The target is heat shock protein 15 from Bacteroidota.

Target sequence: MRIDKYLWAIRVFKTRADAVDACRGSRIKIDGQSVKPSREVRQGDTIVVRKGAVCHEYLVLMPVDRRQPAKDVPLYVRDVTPAEELKKLALPAETVVIYRKKGTGRPTKKERRQLDEIMDING

Starting minibinder sequence: GGEEEEEVARENREAMRELREVIRDPEASAEAREYARIFLRPIRRGEEGYTWSAVQFVMMFRAEKARRRAQ

Predicted structure:
Amino acid sequence: MRIDKYLWAIRVFKTRADAVDACRGSRIKIDGQSVKPSREVRQGDTIVVRKGAVCHEYLVLMPVDRRQPAKDVPLYVRDVTPAEELKKLALPAETVVIYRKKGTGRPTKKERRQLDEIMDING
Amino acid sequence: GGEEEEEVARENREAMRELREVIRDPEASAEAREYARIFLRPIRRGEEGYTWSAVQFVMMFRAEKARRRAQ
Repeated sequence: MRIDKYLWAIRVFKTRADAVDACRGSRIKIDGQSVKPSREVRQGDTIVVRKGAVCHEYLVLMPVDRRQPAKDVPLYVRDVTPAEELKKLALPAETVVIYRKKGTGRPTKKERRQLDEIMDING
Repeated sequence: GGEEEEEVARENREAMRELREVIRDPEASAEAREYARIFLRPIRRGEEGYTWSAVQFVMMFRAEKARRRAQ
């Protein structure tokens, strides 16, 4: 099974073209090596996918060539991204800079709103 | 496309609901709550590829909780 089709099938990318572009842009690696879009995916492979600042790690449980609904994707792949890497998702660079500069003071009214938006689980 | 976009939006809302349940769960560890919060932001923003990771996390959390209760 081609890795470009697999990454699309497991919803890492919206389209197969996006998956191909990621391979060509060296954003997809196996065993530390950039892969061609045609690289065969095997059970037990760990695929590293760079999305912005975060390098996600996905363990292949089973190859698949049909686009899956989100609830079924865990049958085919396991997200094994280290927790320290995933933490980059929770804090936008702007918010992190604000807190590092003001780590000794209480947040202002505006900073509380930004924090509430980040921490907002109700919408 | 628009039917798929609506299905994705529905999946995202459901995933967010389940992540909030983890955060509210009195049996959830601090690590589990932090992990749930990590996924909420990109899913709320509609970023591709995070919903299924969140689904997998919630499934693992529930399985571990069920395992503890069986012991």

All structures and outcomes here come from computational prediction rather than measurement.

With glycine in place of the binder's Val55, predicted binding is weaker than for the starting design. Val55, in helix 3, only grazes the target's Lys71 and Pro74, yet the glycine variant cannot be placed reliably on the target. Glycine tends to destabilize helices, so the cost may lie in loosening helix 3.

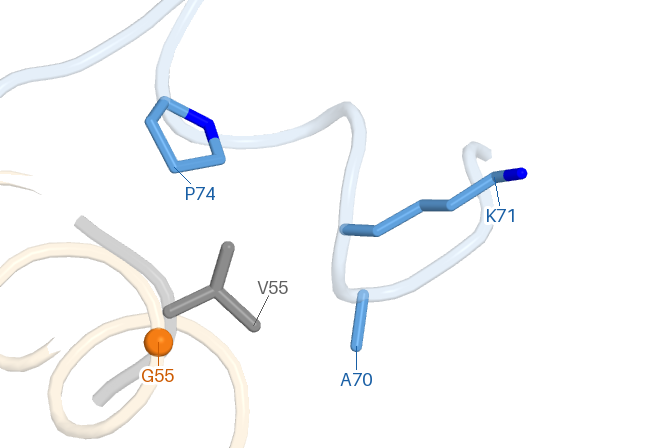
Glycine in place of Val55, with the old side chain gray, the new residue orange, and the target's Ala70, Lys71 and Pro74 blue. Each close-up shows one of several predicted models, with close polar atoms joined by dashes; the text counts only contacts that most of the models share.

As I read the prediction, glutamine in place of Val8 makes little difference to binding. This helix 1 position goes from brushing the target's Arg11 to hydrogen bonding with it. Meanwhile, the binder's Gln56 loses a hydrogen bond to the backbone of the target's Val77, which may offset the gain.

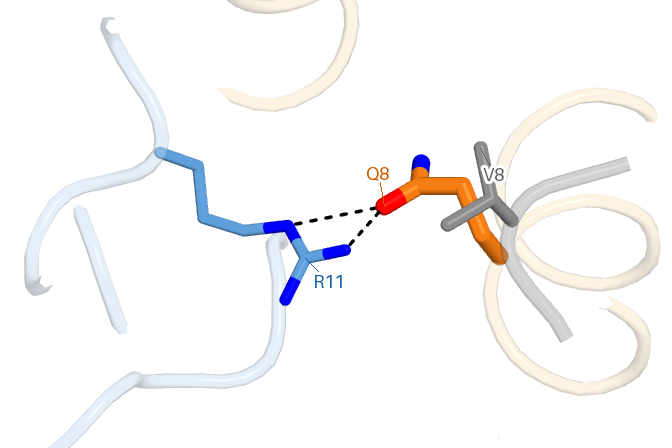
Glutamine in place of Val8, beside the target's Arg11.

The variant with phenylalanine in place of Arg41 is predicted to be neutral for binding. From helix 2, the arginine lightly touches the target's Leu89, Ala90, Pro92 and Ile118, whereas the ring settles against Ala90. Trading a loosely placed charge for a small nonpolar contact seems an even exchange.

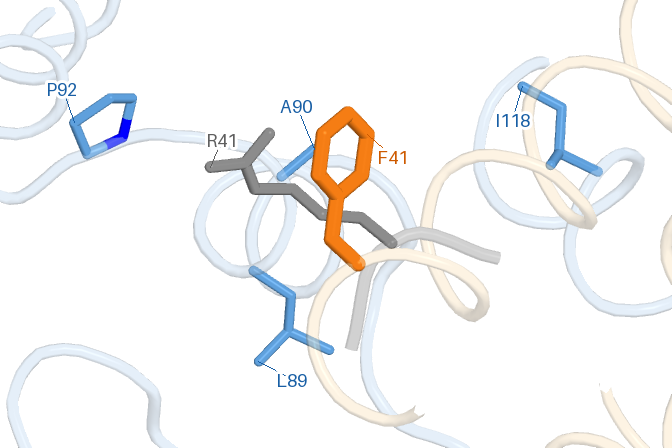
Phenylalanine in place of Arg41, with the target's Leu89, Ala90, Pro92 and Ile118.

With aspartate in place of Val8, the computed affinity stays about where it was. The carboxylate turns a faint contact with the target's Arg11 into a salt bridge, and the binder's Glu11 gains contact with the target's Pro69. Glu11 already pairs with that arginine, which may be why neither glutamine nor aspartate adds much here.

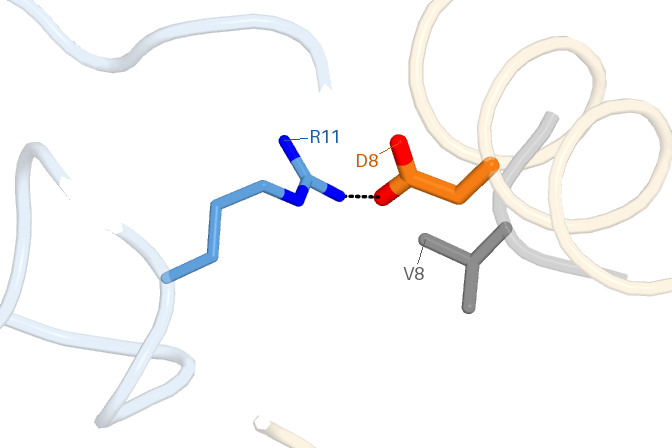
Aspartate in place of Val8, beside the target's Arg11.

For valine in place of Arg20, predicted binding moves in neither direction. The arginine, in helix 1, has no persistent partner on the target, while valine rests against the target's Ile118. That hydrophobic contact brings no evident benefit, and the binder's Gln56 again loses its bond to the target's Val77 backbone.

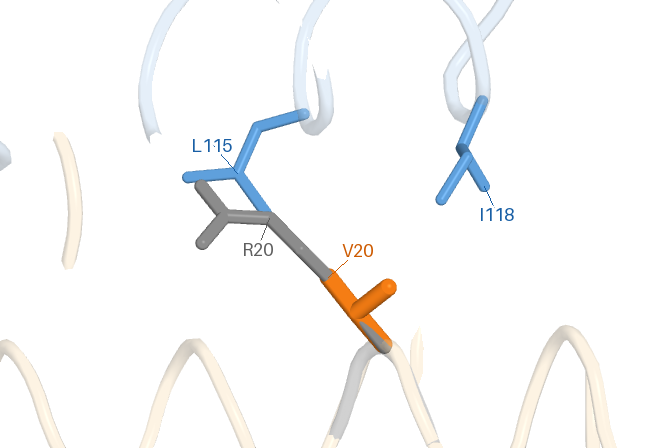
Valine in place of Arg20, with the old binder overlaid on the new pose near the target's Leu115 and Ile118.

Proline in place of Glu48: modelled binding holds steady. This loop glutamate lies against the target's Phe13 and Lys14 and forms a salt bridge with its Arg67. Proline gives those up but keeps the hydrogen bond from the binder's backbone to the target's Lys51, suggesting that the main chain matters more here than the side chain.

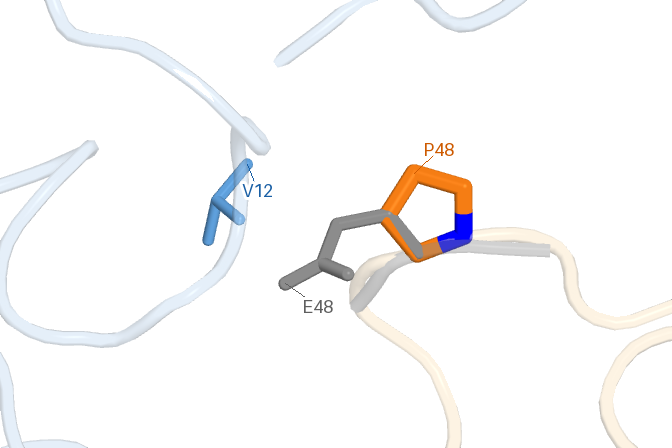
Proline in place of Glu48, with the old binder overlaid on the new pose near the target's Val12.

With isoleucine in place of Gln56, predicted binding is far weaker. From helix 3, glutamine lies against the target's Pro74 and Arg78 and hydrogen bonds to the backbone of its Val77 and Asp79. The variant yields no dependable pose. A likely reason is that isoleucine's shorter, branched, nonpolar side chain cannot replace the amide's hydrogen bonds.

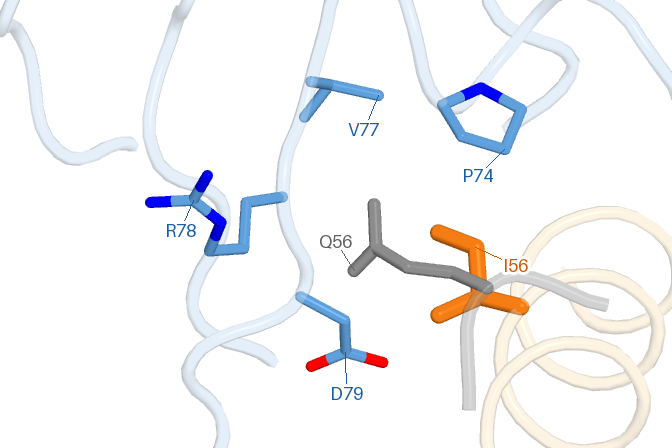
Isoleucine in place of Gln56, with the target's Pro74, Val77, Arg78 and Asp79.

I read tyrosine in place of Gly49 as a loss for predicted binding. This loop glycine just skims the target's Arg11, Val12, Lys51 and Tyr58, and with tyrosine the binder's placement becomes uncertain. There may be no room for a ring, or the loop may need backbone angles that glycine adopts most easily.

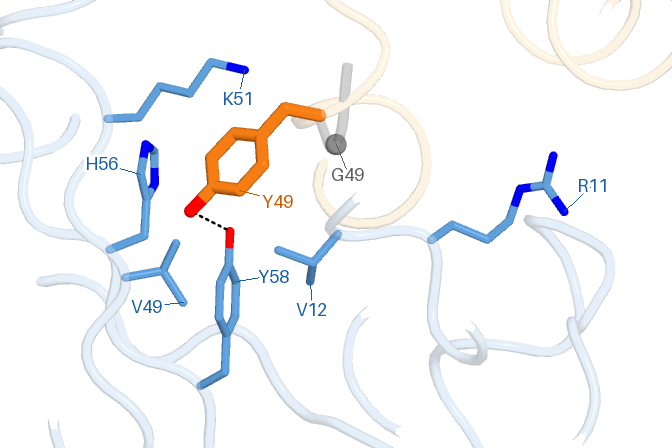
Tyrosine in place of Gly49, among the target's Arg11, Val12, Val49, Lys51, His56 and Tyr58.

For lysine in place of Met59, the computed verdict is that the change is inconsequential. Neither side chain engages the target consistently from this helix 3 position. The binder's Gln56 loses its contact with the target's Arg78 and its bond to the Val77 backbone, so these particular interactions appear dispensable.

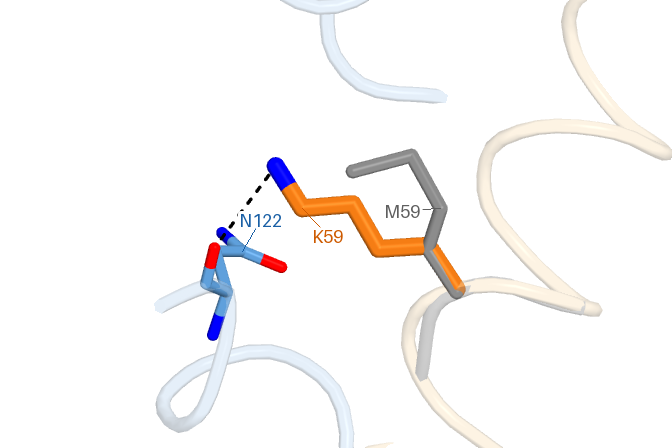
Lysine in place of Met59, with the old binder overlaid on the new pose near the target's Asn122.

With tyrosine in place of Phe39, predicted affinity rises, and this variant replaces the start as the best design so far. Both rings, on helix 2, make only glancing contact with the target's Asp79 and Leu86. The added hydroxyl might suit a partly polar setting, but the contacts do not explain the gain.

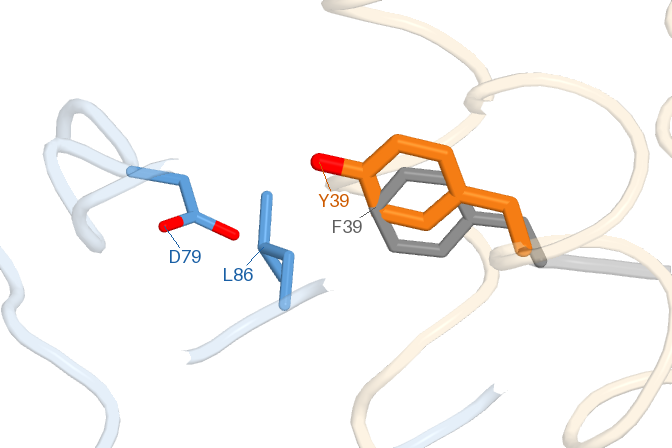
Tyrosine in place of Phe39, with the target's Asp79 and Leu86.

For phenylalanine in place of Ile38, predicted binding moves downward from the best design so far. In that design, this helix 2 isoleucine nestles against the target's Leu86, Lys87, Leu89 and Ala90. Phenylalanine loses Leu89 while keeping the others, suggesting that a flat ring fits this patch less well than a branched aliphatic group. Ile38 stays.

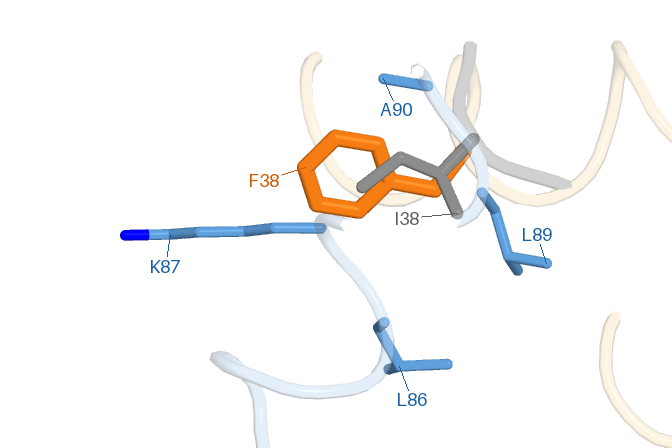
Phenylalanine in place of Ile38, with the target's Leu86, Lys87, Leu89 and Ala90.

Lysine in place of Arg20: expected binding is essentially unchanged. The change preserves a positive charge on helix 1, and neither residue holds a lasting contact with the target. Taken with the valine variant, this suggests a tolerant position.

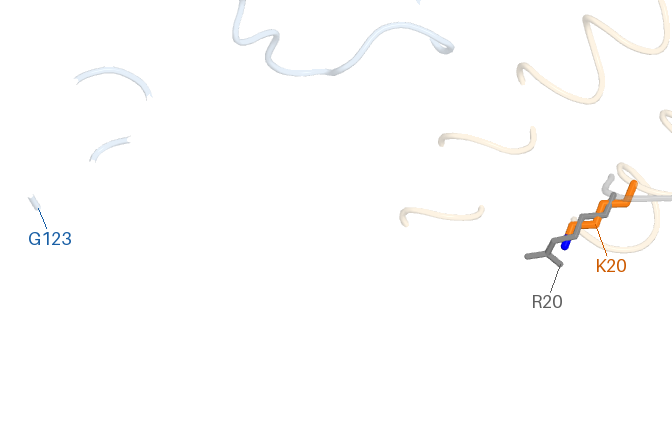
Lysine in place of Arg20, near the target's Gly123.

With serine in place of Arg24, modelled binding is about the same as for the best design so far. Neither residue settles on the target from this part of helix 1, which probably explains why removing a long, charged side chain matters so little.

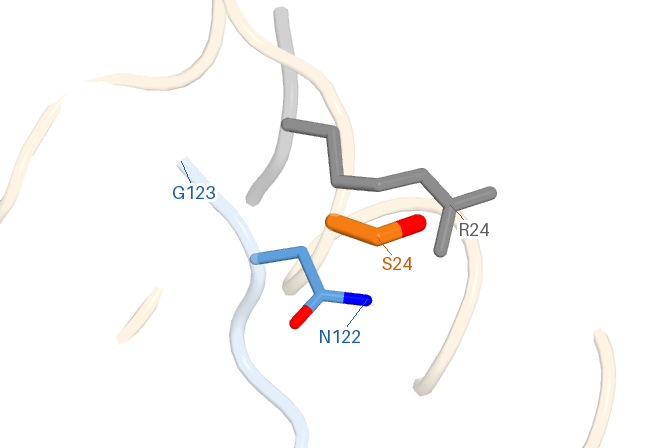
Serine in place of Arg24, near the target's Asn122 and Gly123.

I take isoleucine in place of Gln56, now in the binder carrying Tyr39, to be a large loss for predicted binding. Here glutamine contacts the target's Pro74 and Arg78 and hydrogen bonds to its Asp79 backbone. Isoleucine again leaves no trustworthy pose, strengthening the inference that this site needs a polar group able to reach the target's main chain.

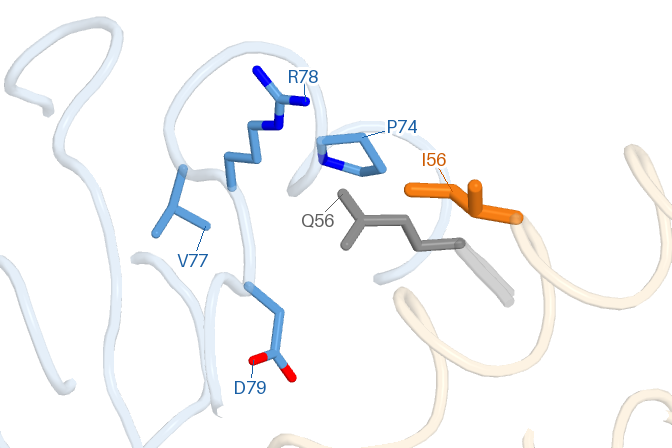
Isoleucine in place of Gln56, beside the target's Pro74, Val77, Arg78 and Asp79.

Methionine in place of Glu7 is predicted to be beneficial, and it joins Tyr39 in the best design so far. Neither residue at this helix 1 position makes a stable contact with the target, so the contacts offer no explanation. An indirect effect through helix stability or overall charge is possible.

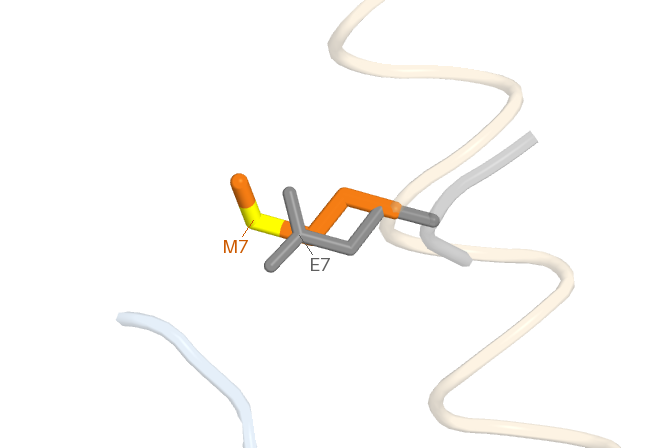
Methionine in place of Glu7, with no target residue close enough to draw.

With aspartate in place of Met60, predicted affinity rises sharply, and the change is carried forward. Methionine has no regular partner on the target, whereas aspartate forms a salt bridge from helix 3 to the target's Arg78. One turn away, the binder's Gln56 gains packing against the target's Asp79, while losing its Pro74 contact and a bond to the Val77 backbone that comes and goes between variants. The new charge pair is the likeliest source of the gain.

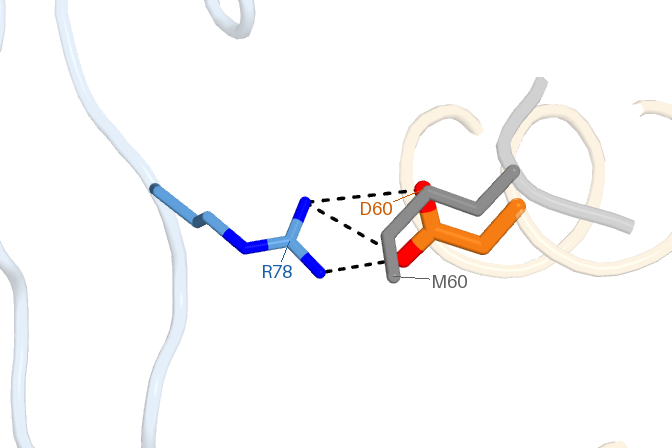
Aspartate in place of Met60, beside the target's Arg78.

For glutamine in place of Ser53, predicted binding shows no real shift from the best design so far. The serine, in helix 3, touches and hydrogen bonds to the target's Asp79. The longer glutamine still touches Asp79 but moves its hydrogen bond to the target's Tyr58, which it also lies against. One polar interaction appears to substitute for another, and Ser53 is kept.

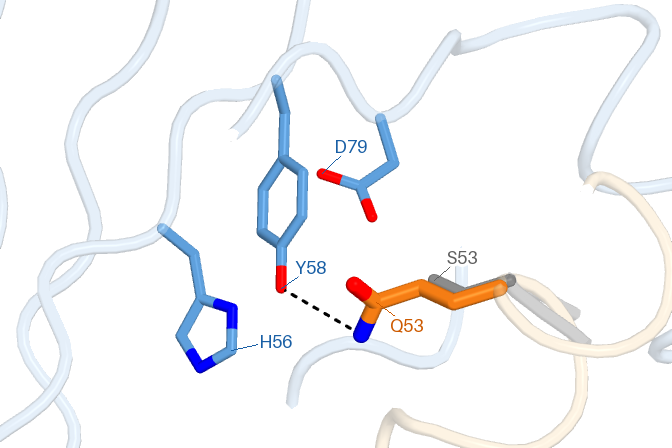
Glutamine in place of Ser53, with the target's His56, Tyr58 and Asp79.

The best design overall carries methionine in place of Glu7, tyrosine in place of Phe39 and aspartate in place of Met60. It is predicted to bind far better than the start, with a confidently modelled interface.

Final sequence: GGEEEEMVARENREAMRELREVIRDPEASAEAREYARIYLRPIRRGEEGYTWSAVQFVMDFRAEKARRRAQ

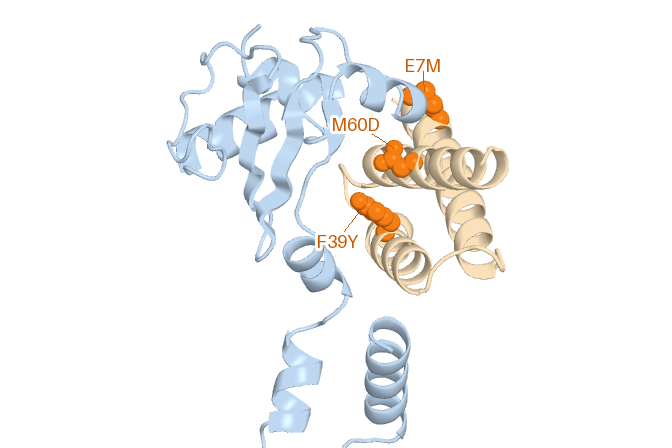
The final complex, with the target pale blue, the binder pale orange, and the side chains that differ from the start as orange spheres.

The predictions favor a binder whose helix 3 meets the target's strand around Arg78 and Asp79 with matching polar groups: glutamine at binder position 56 for the backbone, aspartate at 60 for the arginine, and serine or glutamine at 53. On helix 2, they favor isoleucine at 38, against the target's Lys87 and Leu89, and tyrosine at 39. That tyrosine and the binder's Met7 help for reasons the contacts leave open.

Other binder residues carry much of the modelled interface but are never varied, so their requirements are inferred from structure alone. Trp52 lays its large ring against target residues including Tyr58, Val73 and Val77 and hydrogen bonds to the target's Ile10 backbone. The binder's Tyr50 bonds to the target's His56, while its acidic Glu4 and Glu11 pair with the target's Arg67 and Arg11, respectively.

The predictions disfavor isoleucine at binder position 56 most strongly, and also glycine at 55, phenylalanine at 38 and a bulky ring in place of Gly49, whose backbone bonds to that of the target's Arg11 in the final model. Binder positions 8, 20, 24, 41, 48 and 59 tolerate the changes tried, but even those that add a contact bring no predicted gain.